# Shaping a minibinder against an Mrr domain

A methionine sits near the end of one of the target's helices, offering a flexible, sulfur-containing side chain to an approaching binder. The target is a type IV Mrr restriction endonuclease domain-containing protein from an unclassified Caldivirga, and the sequence may cover just one domain. The binder is a helical miniprotein of 66 residues. All structures and outcomes here come from a prediction model, and none is a laboratory measurement.

Target sequence: MNVIDALLKLKVNLCDNERCVQRYLASLLGADVNVIINGYEVDVYGVGLAIEVKVNPRPYDGVGQAIALKRVLGISNVWLIHVFLRGYVNLSKHCGDLNLMLKGLDINYAVVSNDGLCLNGVLLK

Starting binder: MQDLLDELIELMESLDLDPDMSERAYGLYEIAKDYYEKGKYKYARAVADTLREMLMEEKKKQEKKQ

Predicted structure:
């Protein structure tokens, strides 16, 4: 199962913390959770895949971690995933400027809430 | 690390960056600075080095056009 398919299936209301989201996503992907590689923590780790997960984040939370996974560890498929567990989230507003920055760095960006999913600047649900 | 952040500002000011690239560059600068202020030095350096590489590529492009 690829990351896009996993995000479409992810039900954030089944989790109440960041560790839960990491384990749920890793289970959907058949990936490892919370591994350390060369001194860097990787939230979700698979073959050529690293995912940084931030729950209820500030707008730029996790960018530095994602950049390190991509540029320092050299992992080919890197995701930053912002997850909002509770409350209303205006996904069209949250999908904007950070996606432009991360696309230029070849890092995939998603925003997930109970209300929907935005992937790489595209609102999917 | 402050020296690298100062270098980045000088480099950004020396280049003719279009609005989209300028927004991305200053965004990365602010992110690197935020990690640095929080003591997360390895992430601050990774972001700053990435920004530096991006700006040096743009500098080479602009030098070839003149």
């Amino acid at each position: 199962m690829n990351v896009i398919d996993a995000l479409l299936k992810l039900k954030v209301n089944l989790c109440d913390n960041e560790r839960c989201v990491q384990r749920y996503l890793a289970s959907l992907l058949g990936a490892d959770v919370n591994v350390i590689i060369n001194g860097y923590e990787v939230d979700v780790y698979g073959v050529g895949l690293a995912i940084e997960v931030k729950v209820n984040p500030r707008p730029y939370d996790g960018v530095g971690q994602a950049i390190a996974l991509k540029r320092v560890l050299g992992i080919s498929n890197v995701w930053l995933i912002h997850v909002f567990l509770r409350g209303y989230v205006n996904l069209s507003k949250h999908c904007g400027d950070l996606n432009l920055m991360l696309k230029g760095l070849d890092i995939n960006y998603a925003v997930v809430s109970n209300d929907g999913l935005c992937l790489n600047g595209v609102l999917l649900k | 690390m402050q020296d690298l952040l100062d270098e980045l500002i000088e480099l950004m000011e020396s280049l003719d960056l279009d609005p989209d690239m300028s927004e991305r560059a200053y965004g990365l600068y602010e992110i690197a600075k935020d990690y640095y202020e929080k003591g997360k030095y390895k992430y601050a350096r990774a972001v700053a080095d990435t920004l530096r590489e991006m700006l040096m590529e743009e500098k080479k492009k602009q030098e070839k056009k003149q």

At the start, the binder's second helix lies across target Tyr60, Val63, Leu100 and Met101, the methionine just described. Its third helix meets target Tyr40, Ile67, Ala68 and Arg71. Each round makes substitutions in the parent sequence, the best-ranked binder up to that point, and is judged against it.

## Round 1: G27I and Y35H

What happens when Gly27 becomes isoleucine and Tyr35 becomes histidine, both in the binder's second helix?

Result: The design ranks better, and both substitutions enter the parent sequence. Gly27 only grazes target Met101, whereas Ile27 rests against Met101 and Tyr60. Tyr35 hydrogen bonds to target Gln65 and the backbone of Gly64, but His35 merely brushes them. Binder Val47 also gains contact with Gly64. Filling a nonpolar gap at position 27 may outweigh the lost hydrogen bonds, though neither substitution can be credited alone.

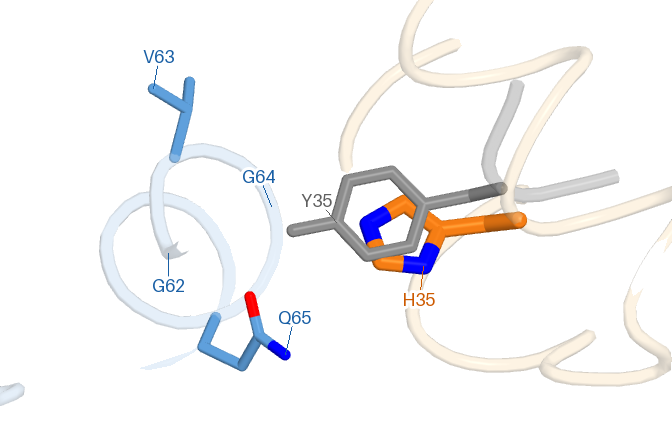
Y35H beside target Val63, Gly64 and Gln65, with the old side chain in gray, the new one in orange and the target's residues in blue. These views use one predicted model apiece and draw its polar contacts as dashes; some don't hold up in repeat predictions, and the text doesn't count them.

## Round 2: Y43F and E53I

How does the binder fare with phenylalanine for Tyr43 and isoleucine for Glu53 in its third helix?

Result: It ranks far worse, and the pair is dropped. Phe43 keeps the tyrosine's contacts with target Tyr40, Gln65 and Ala68. Ile53, however, gives up the salt bridge from Glu53 to target Arg71 and finds no lasting contact. The lost charge pair is the more visible explanation, but the missing tyrosine hydroxyl could also matter.

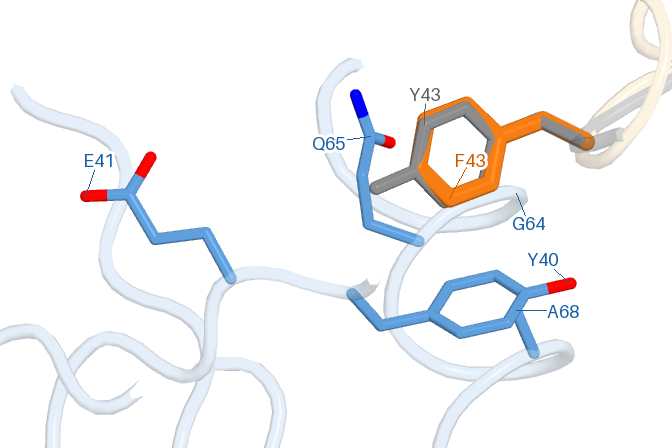
Y43F with target Tyr40, Gln65 and Ala68.

## Round 3: H35K

What does lysine do in place of the binder's His35?

Result: By the model, this variant is less likely to bind, so histidine stays. His35 lightly touches target Gly64 and Gln65, and Lys35 just reaches Gln65. Contacts this faint do little to explain the decline.

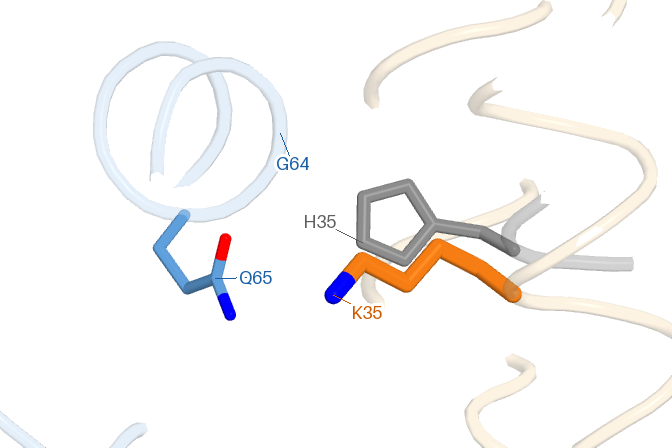
H35K with target Gly64 and Gln65.

## Round 4: R24Q

What follows when Arg24, in the binder's second helix, becomes glutamine?

Result: The model finds binding more likely, and R24Q joins the parent sequence. Arg24 leans on target Met101. Gln24 keeps that contact and adds hydrogen bonds to the backbone of Met101 and Lys103, although binder Thr50 loses touch with target Leu105. Here a target helix gives way to a loop, and such places often leave backbone groups without partners. Glutamine's neutral amide appears to have the reach and chemistry to satisfy them.

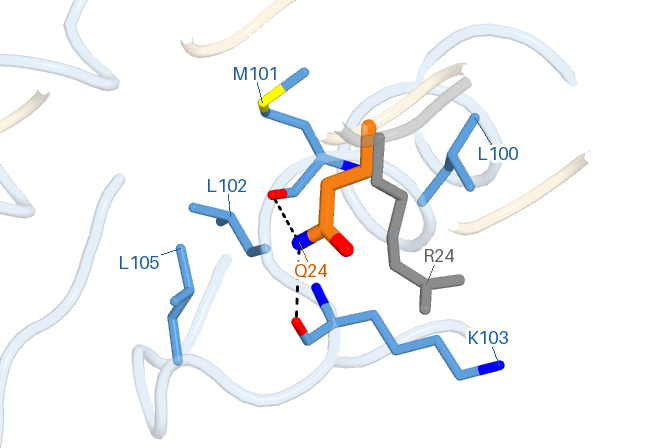
R24Q with target Leu100, Met101 and Lys103.

## Round 5: I31W

How does tryptophan compare with Ile31 in the binder's second helix?

Result: The variant ranks far worse and is set aside. Ile31 nestles against target Tyr60 and Val63, and Trp31 extends that contact to Ile67, Leu98 and Met101. Target Gly64 meanwhile loses binder Val47 and meets His35 and Tyr43 instead. This rearrangement suggests that the large ring disturbs how the helices seat, so touching more of the target need not mean a better fit.

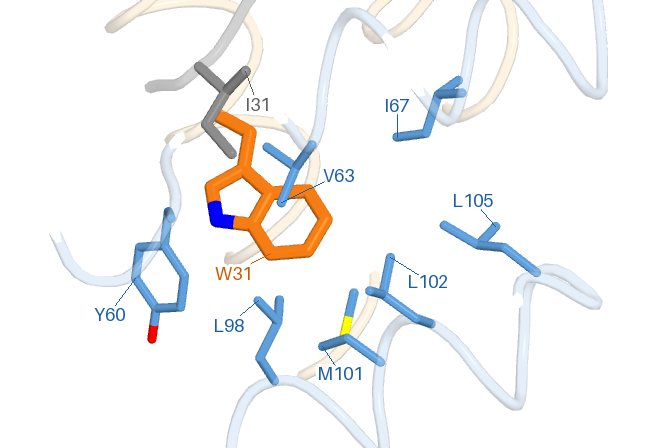
I31W with target Tyr60, Val63, Ile67, Leu98 and Met101.

## Round 6: A46F

What is the effect of phenylalanine in place of Ala46 in the binder's third helix?

Result: Binding becomes far less likely by the model, and the parent sequence is unchanged. Ala46 sits against target Ala68, but with Phe46 the binder cannot be placed reliably. Facing alanines let helices approach closely, and there is probably no room between them for a ring.

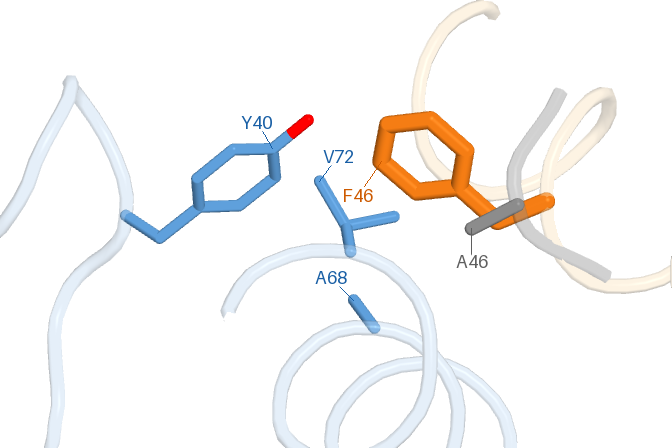
A46F with target Tyr40, Ala68 and Val72.

## Round 7: E23F

What happens if Glu23, in the binder's second helix, becomes phenylalanine?

Result: The ranking is about the same, and glutamate is retained. Glu23 touches target Leu100, while Phe23 touches both Leu100 and Tyr60. An aromatic ring is a reasonable partner for these side chains, yet the added contact brings no clear advantage.

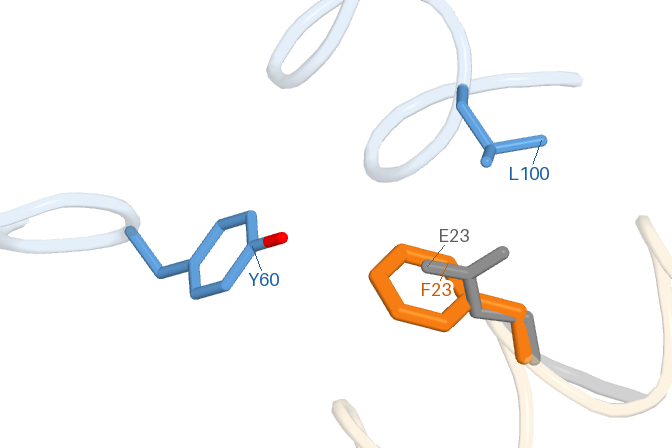
E23F with target Tyr60 and Leu100.

## Round 8: Q24F and T50L

How do phenylalanine for Gln24 in the second helix and leucine for Thr50 in the third affect the binder?

Result: Together they rank worse, and neither is kept. Phe24 lies against target Met101 and Leu105 but cannot make glutamine's hydrogen bonds to the backbone. Leu50 keeps threonine's contact with target Ile67 and also reaches Arg71 and Leu105. Elsewhere, binder Asp34 gains a salt bridge to target Arg58. The lost hydrogen bonds may outweigh these additions, but the cost cannot be assigned to either substitution.

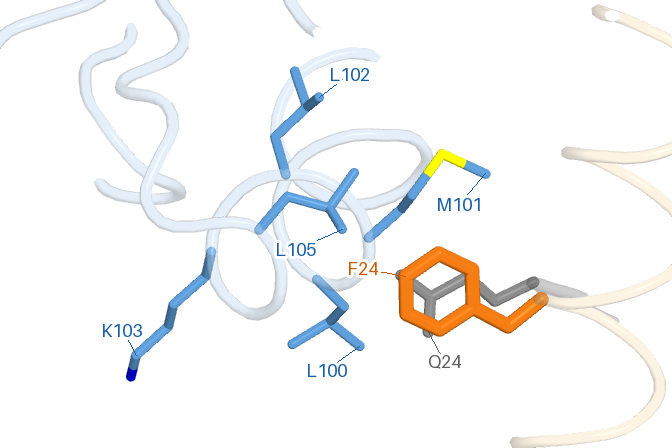
Q24F with target Met101, Lys103 and Leu105.

## Round 9: A46G

What does glycine do in place of the binder's Ala46?

Result: The design ranks about level with the parent sequence, which keeps its alanine. The contact with target Ala68 disappears, Gly46 only skims Ile67 and Val72, and binder Thr50 comes to rest against target Arg71. Taken with A46F, this suggests that staying small matters more here than the methyl group's contact.

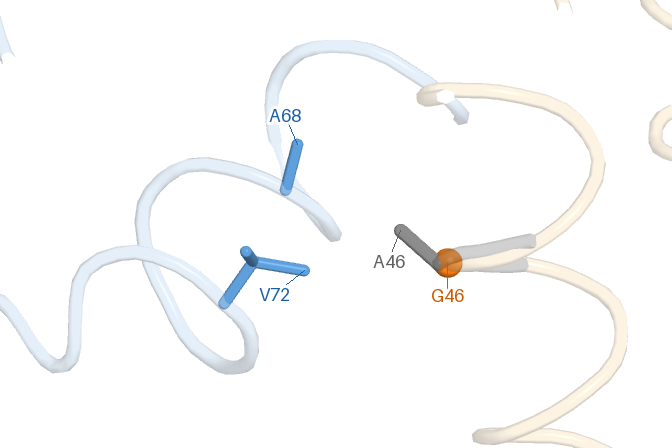
A46G with target Ala68 and Val72.

## Round 10: Y43K

How does the binder respond when Tyr43 becomes lysine?

Result: It is far less likely to bind, by the model, and tyrosine remains. Tyr43 lies against target Tyr40, Gln65 and Ala68, whereas the lysine variant yields no dependable arrangement of the complex. A thin, flexible, charged side chain is probably a poor replacement for tyrosine's broad ring on this surface.

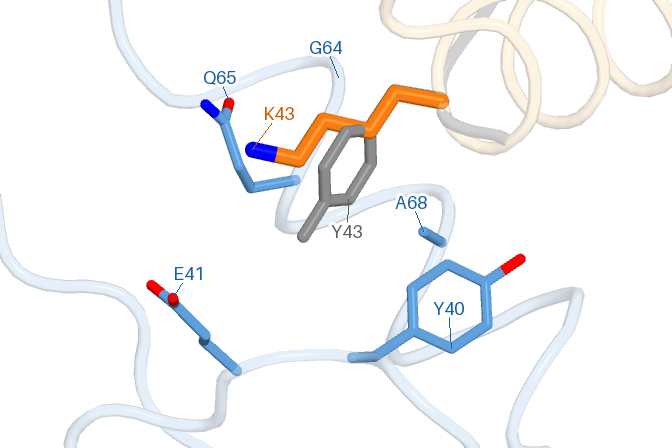
Y43K, with the variant laid onto the parent's pose, beside target Tyr40, Gln65 and Ala68.

## Round 11: I31T

What comes of replacing the binder's Ile31 with threonine?

Result: The variant ranks worse and is not carried forward. The smaller, more polar Thr31 loses isoleucine's contacts with target Tyr60 and Val63 and only grazes Gly64. Binder Thr50 gains contact and a hydrogen bond with target Arg71, but this does not make up the difference. With tryptophan also unfavorable, position 31 seems to need a medium-sized nonpolar side chain.

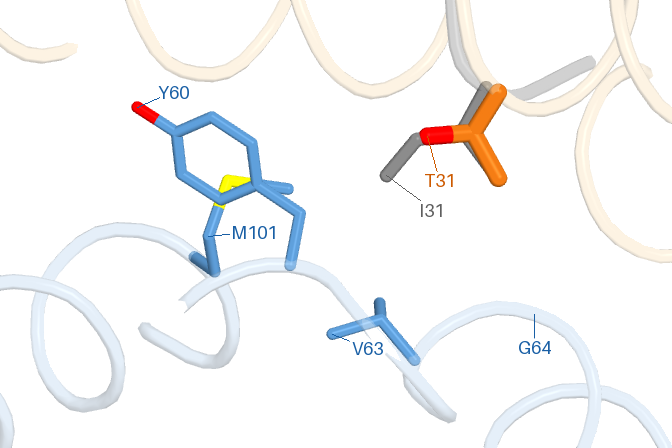
I31T with target Tyr60, Val63 and Gly64.

## Round 12: D20L

What happens when Asp20, in the binder's second helix, becomes leucine?

Result: The ranking hardly moves, so aspartate stays. Asp20 touches target Leu100, but Leu20 holds no consistent contact, even with that nonpolar neighbor available. Binder Thr50 again meets target Arg71 and hydrogen bonds to it. Position 20 appears to contribute little.

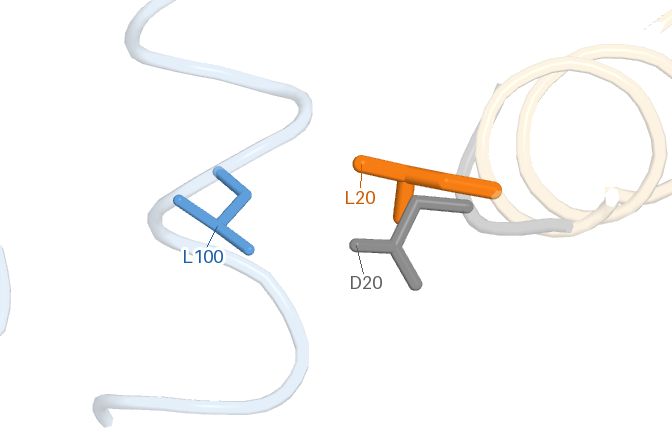
D20L with target Leu100.

## Round 13: Q24I and Y43A

How does the binder fare with isoleucine for Gln24 and alanine for Tyr43?

Result: It ranks far worse, and both substitutions are discarded. The model cannot settle on a placement, so there are no new contacts to interpret. Isoleucine lacks the amide that bonds to the backbone of target Met101 and Lys103, and alanine lacks the ring that covers Tyr40, Gln65 and Ala68. Either loss, or both, could be responsible.

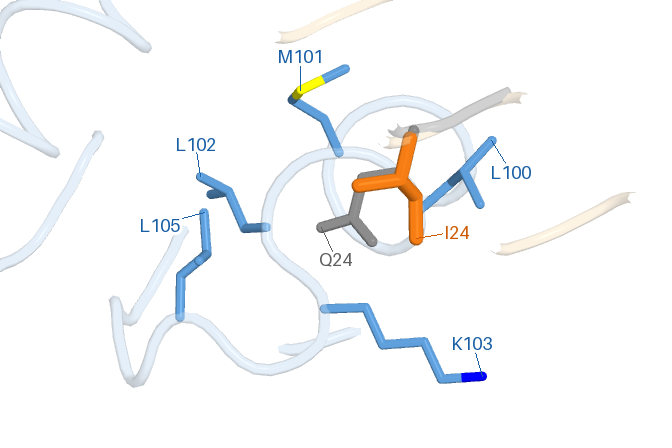
Q24I, with the variant laid onto the parent's pose, beside target Leu100, Met101 and Lys103.

## Round 14: Q24M

What does methionine do in place of the binder's Gln24?

Result: By the model, binding is less likely, and glutamine stays. Met24 still touches target Met101, but the hydrogen bonds to the backbone of Met101 and Lys103 are gone. Methionine is close to glutamine in size and flexibility, so this comparison points to the amide as the useful feature.

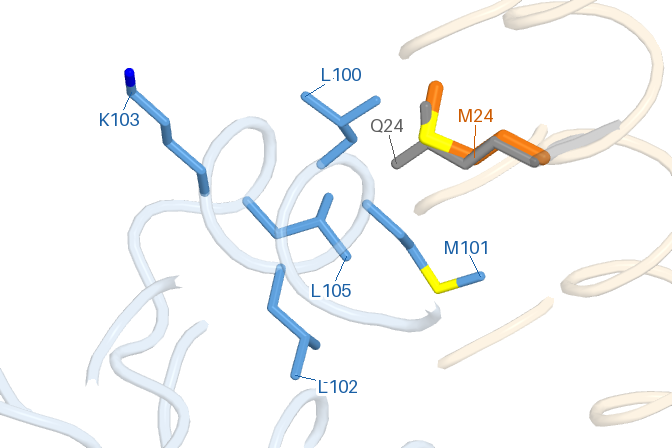
Q24M with target Met101 and Lys103.

## Round 15: Q24Y

How does tyrosine compare with the binder's Gln24?

Result: It ranks worse, leaving the parent sequence as it is. Tyr24 rests on target Leu100 and Met101 without reproducing glutamine's hydrogen bonds. Its hydroxyl can form such bonds in principle, but the rigid ring probably holds it in the wrong place.

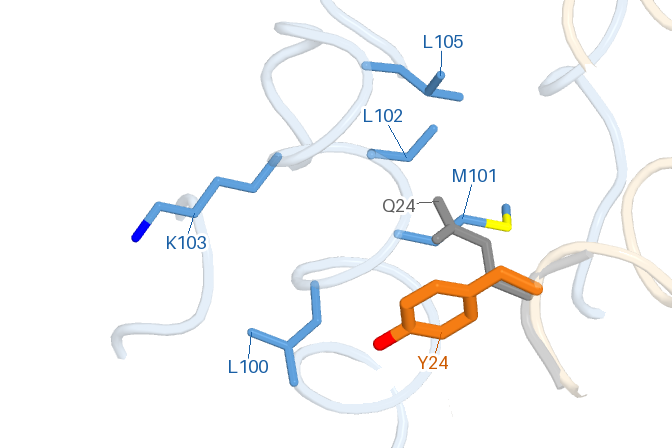
Q24Y with target Leu100, Met101 and Lys103.

## Round 16: L5F

What is the effect of phenylalanine for Leu5 in the binder's first helix?

Result: The design ranks better, and L5F is adopted. Neither Leu5 nor Phe5 makes sustained contact with the target, so the interface contacts do not explain the gain. A change in how the binder's own helices fit together is possible, but that is conjecture.

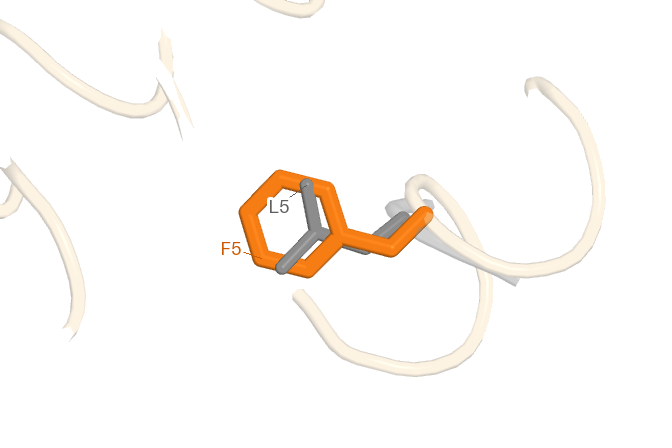
L5F, with no target residue close enough to be drawn.

## The final design

The best design overall carries L5F, R24Q, G27I and Y35H. It ranks far better than the starting binder, and the model is confident in its predicted interface.

Final binder: MQDLFDELIELMESLDLDPDMSEQAYILYEIAKDHYEKGKYKYARAVADTLREMLMEEKKKQEKKQ

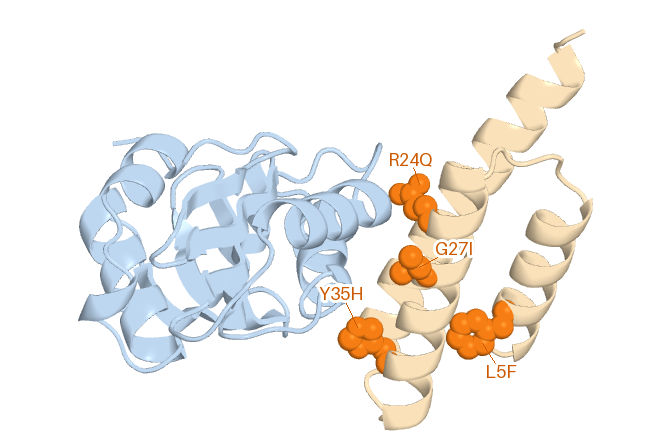
The whole final complex, with the target in pale blue, the binder in pale orange and the side chains that differ from the start as orange spheres.

## What this target wants from a binder

On the binder's second helix, the predictions favor glutamine at position 24, whose amide bonds to the backbone of target Leu100, Met101 and Lys103 in the final model. They favor a medium-sized nonpolar residue at 31, with isoleucine fitting against target Tyr60 and Val63. Binder Ile27 covers target Met101, though its benefit is seen only together with Y35H.

On the third helix, they favor tyrosine at 43, against target Tyr40, Gln65 and Ala68, and a very small residue at 46. The salt bridge from binder Glu53 to target Arg71 looks worth keeping, although its removal is never tested alone. Away from the interface, phenylalanine is preferred to leucine at position 5, for reasons that remain unclear.

The predictions argue against bulky rings at binder positions 31 and 46, threonine at 31, lysine at 35 or 43, and replacing the amide at 24. Nonpolar substitutions at 20 and 23 offer no clear gain. Overall, the model favors side chains matched to the available space and a well-placed partner for the target's backbone over simply adding nonpolar contact.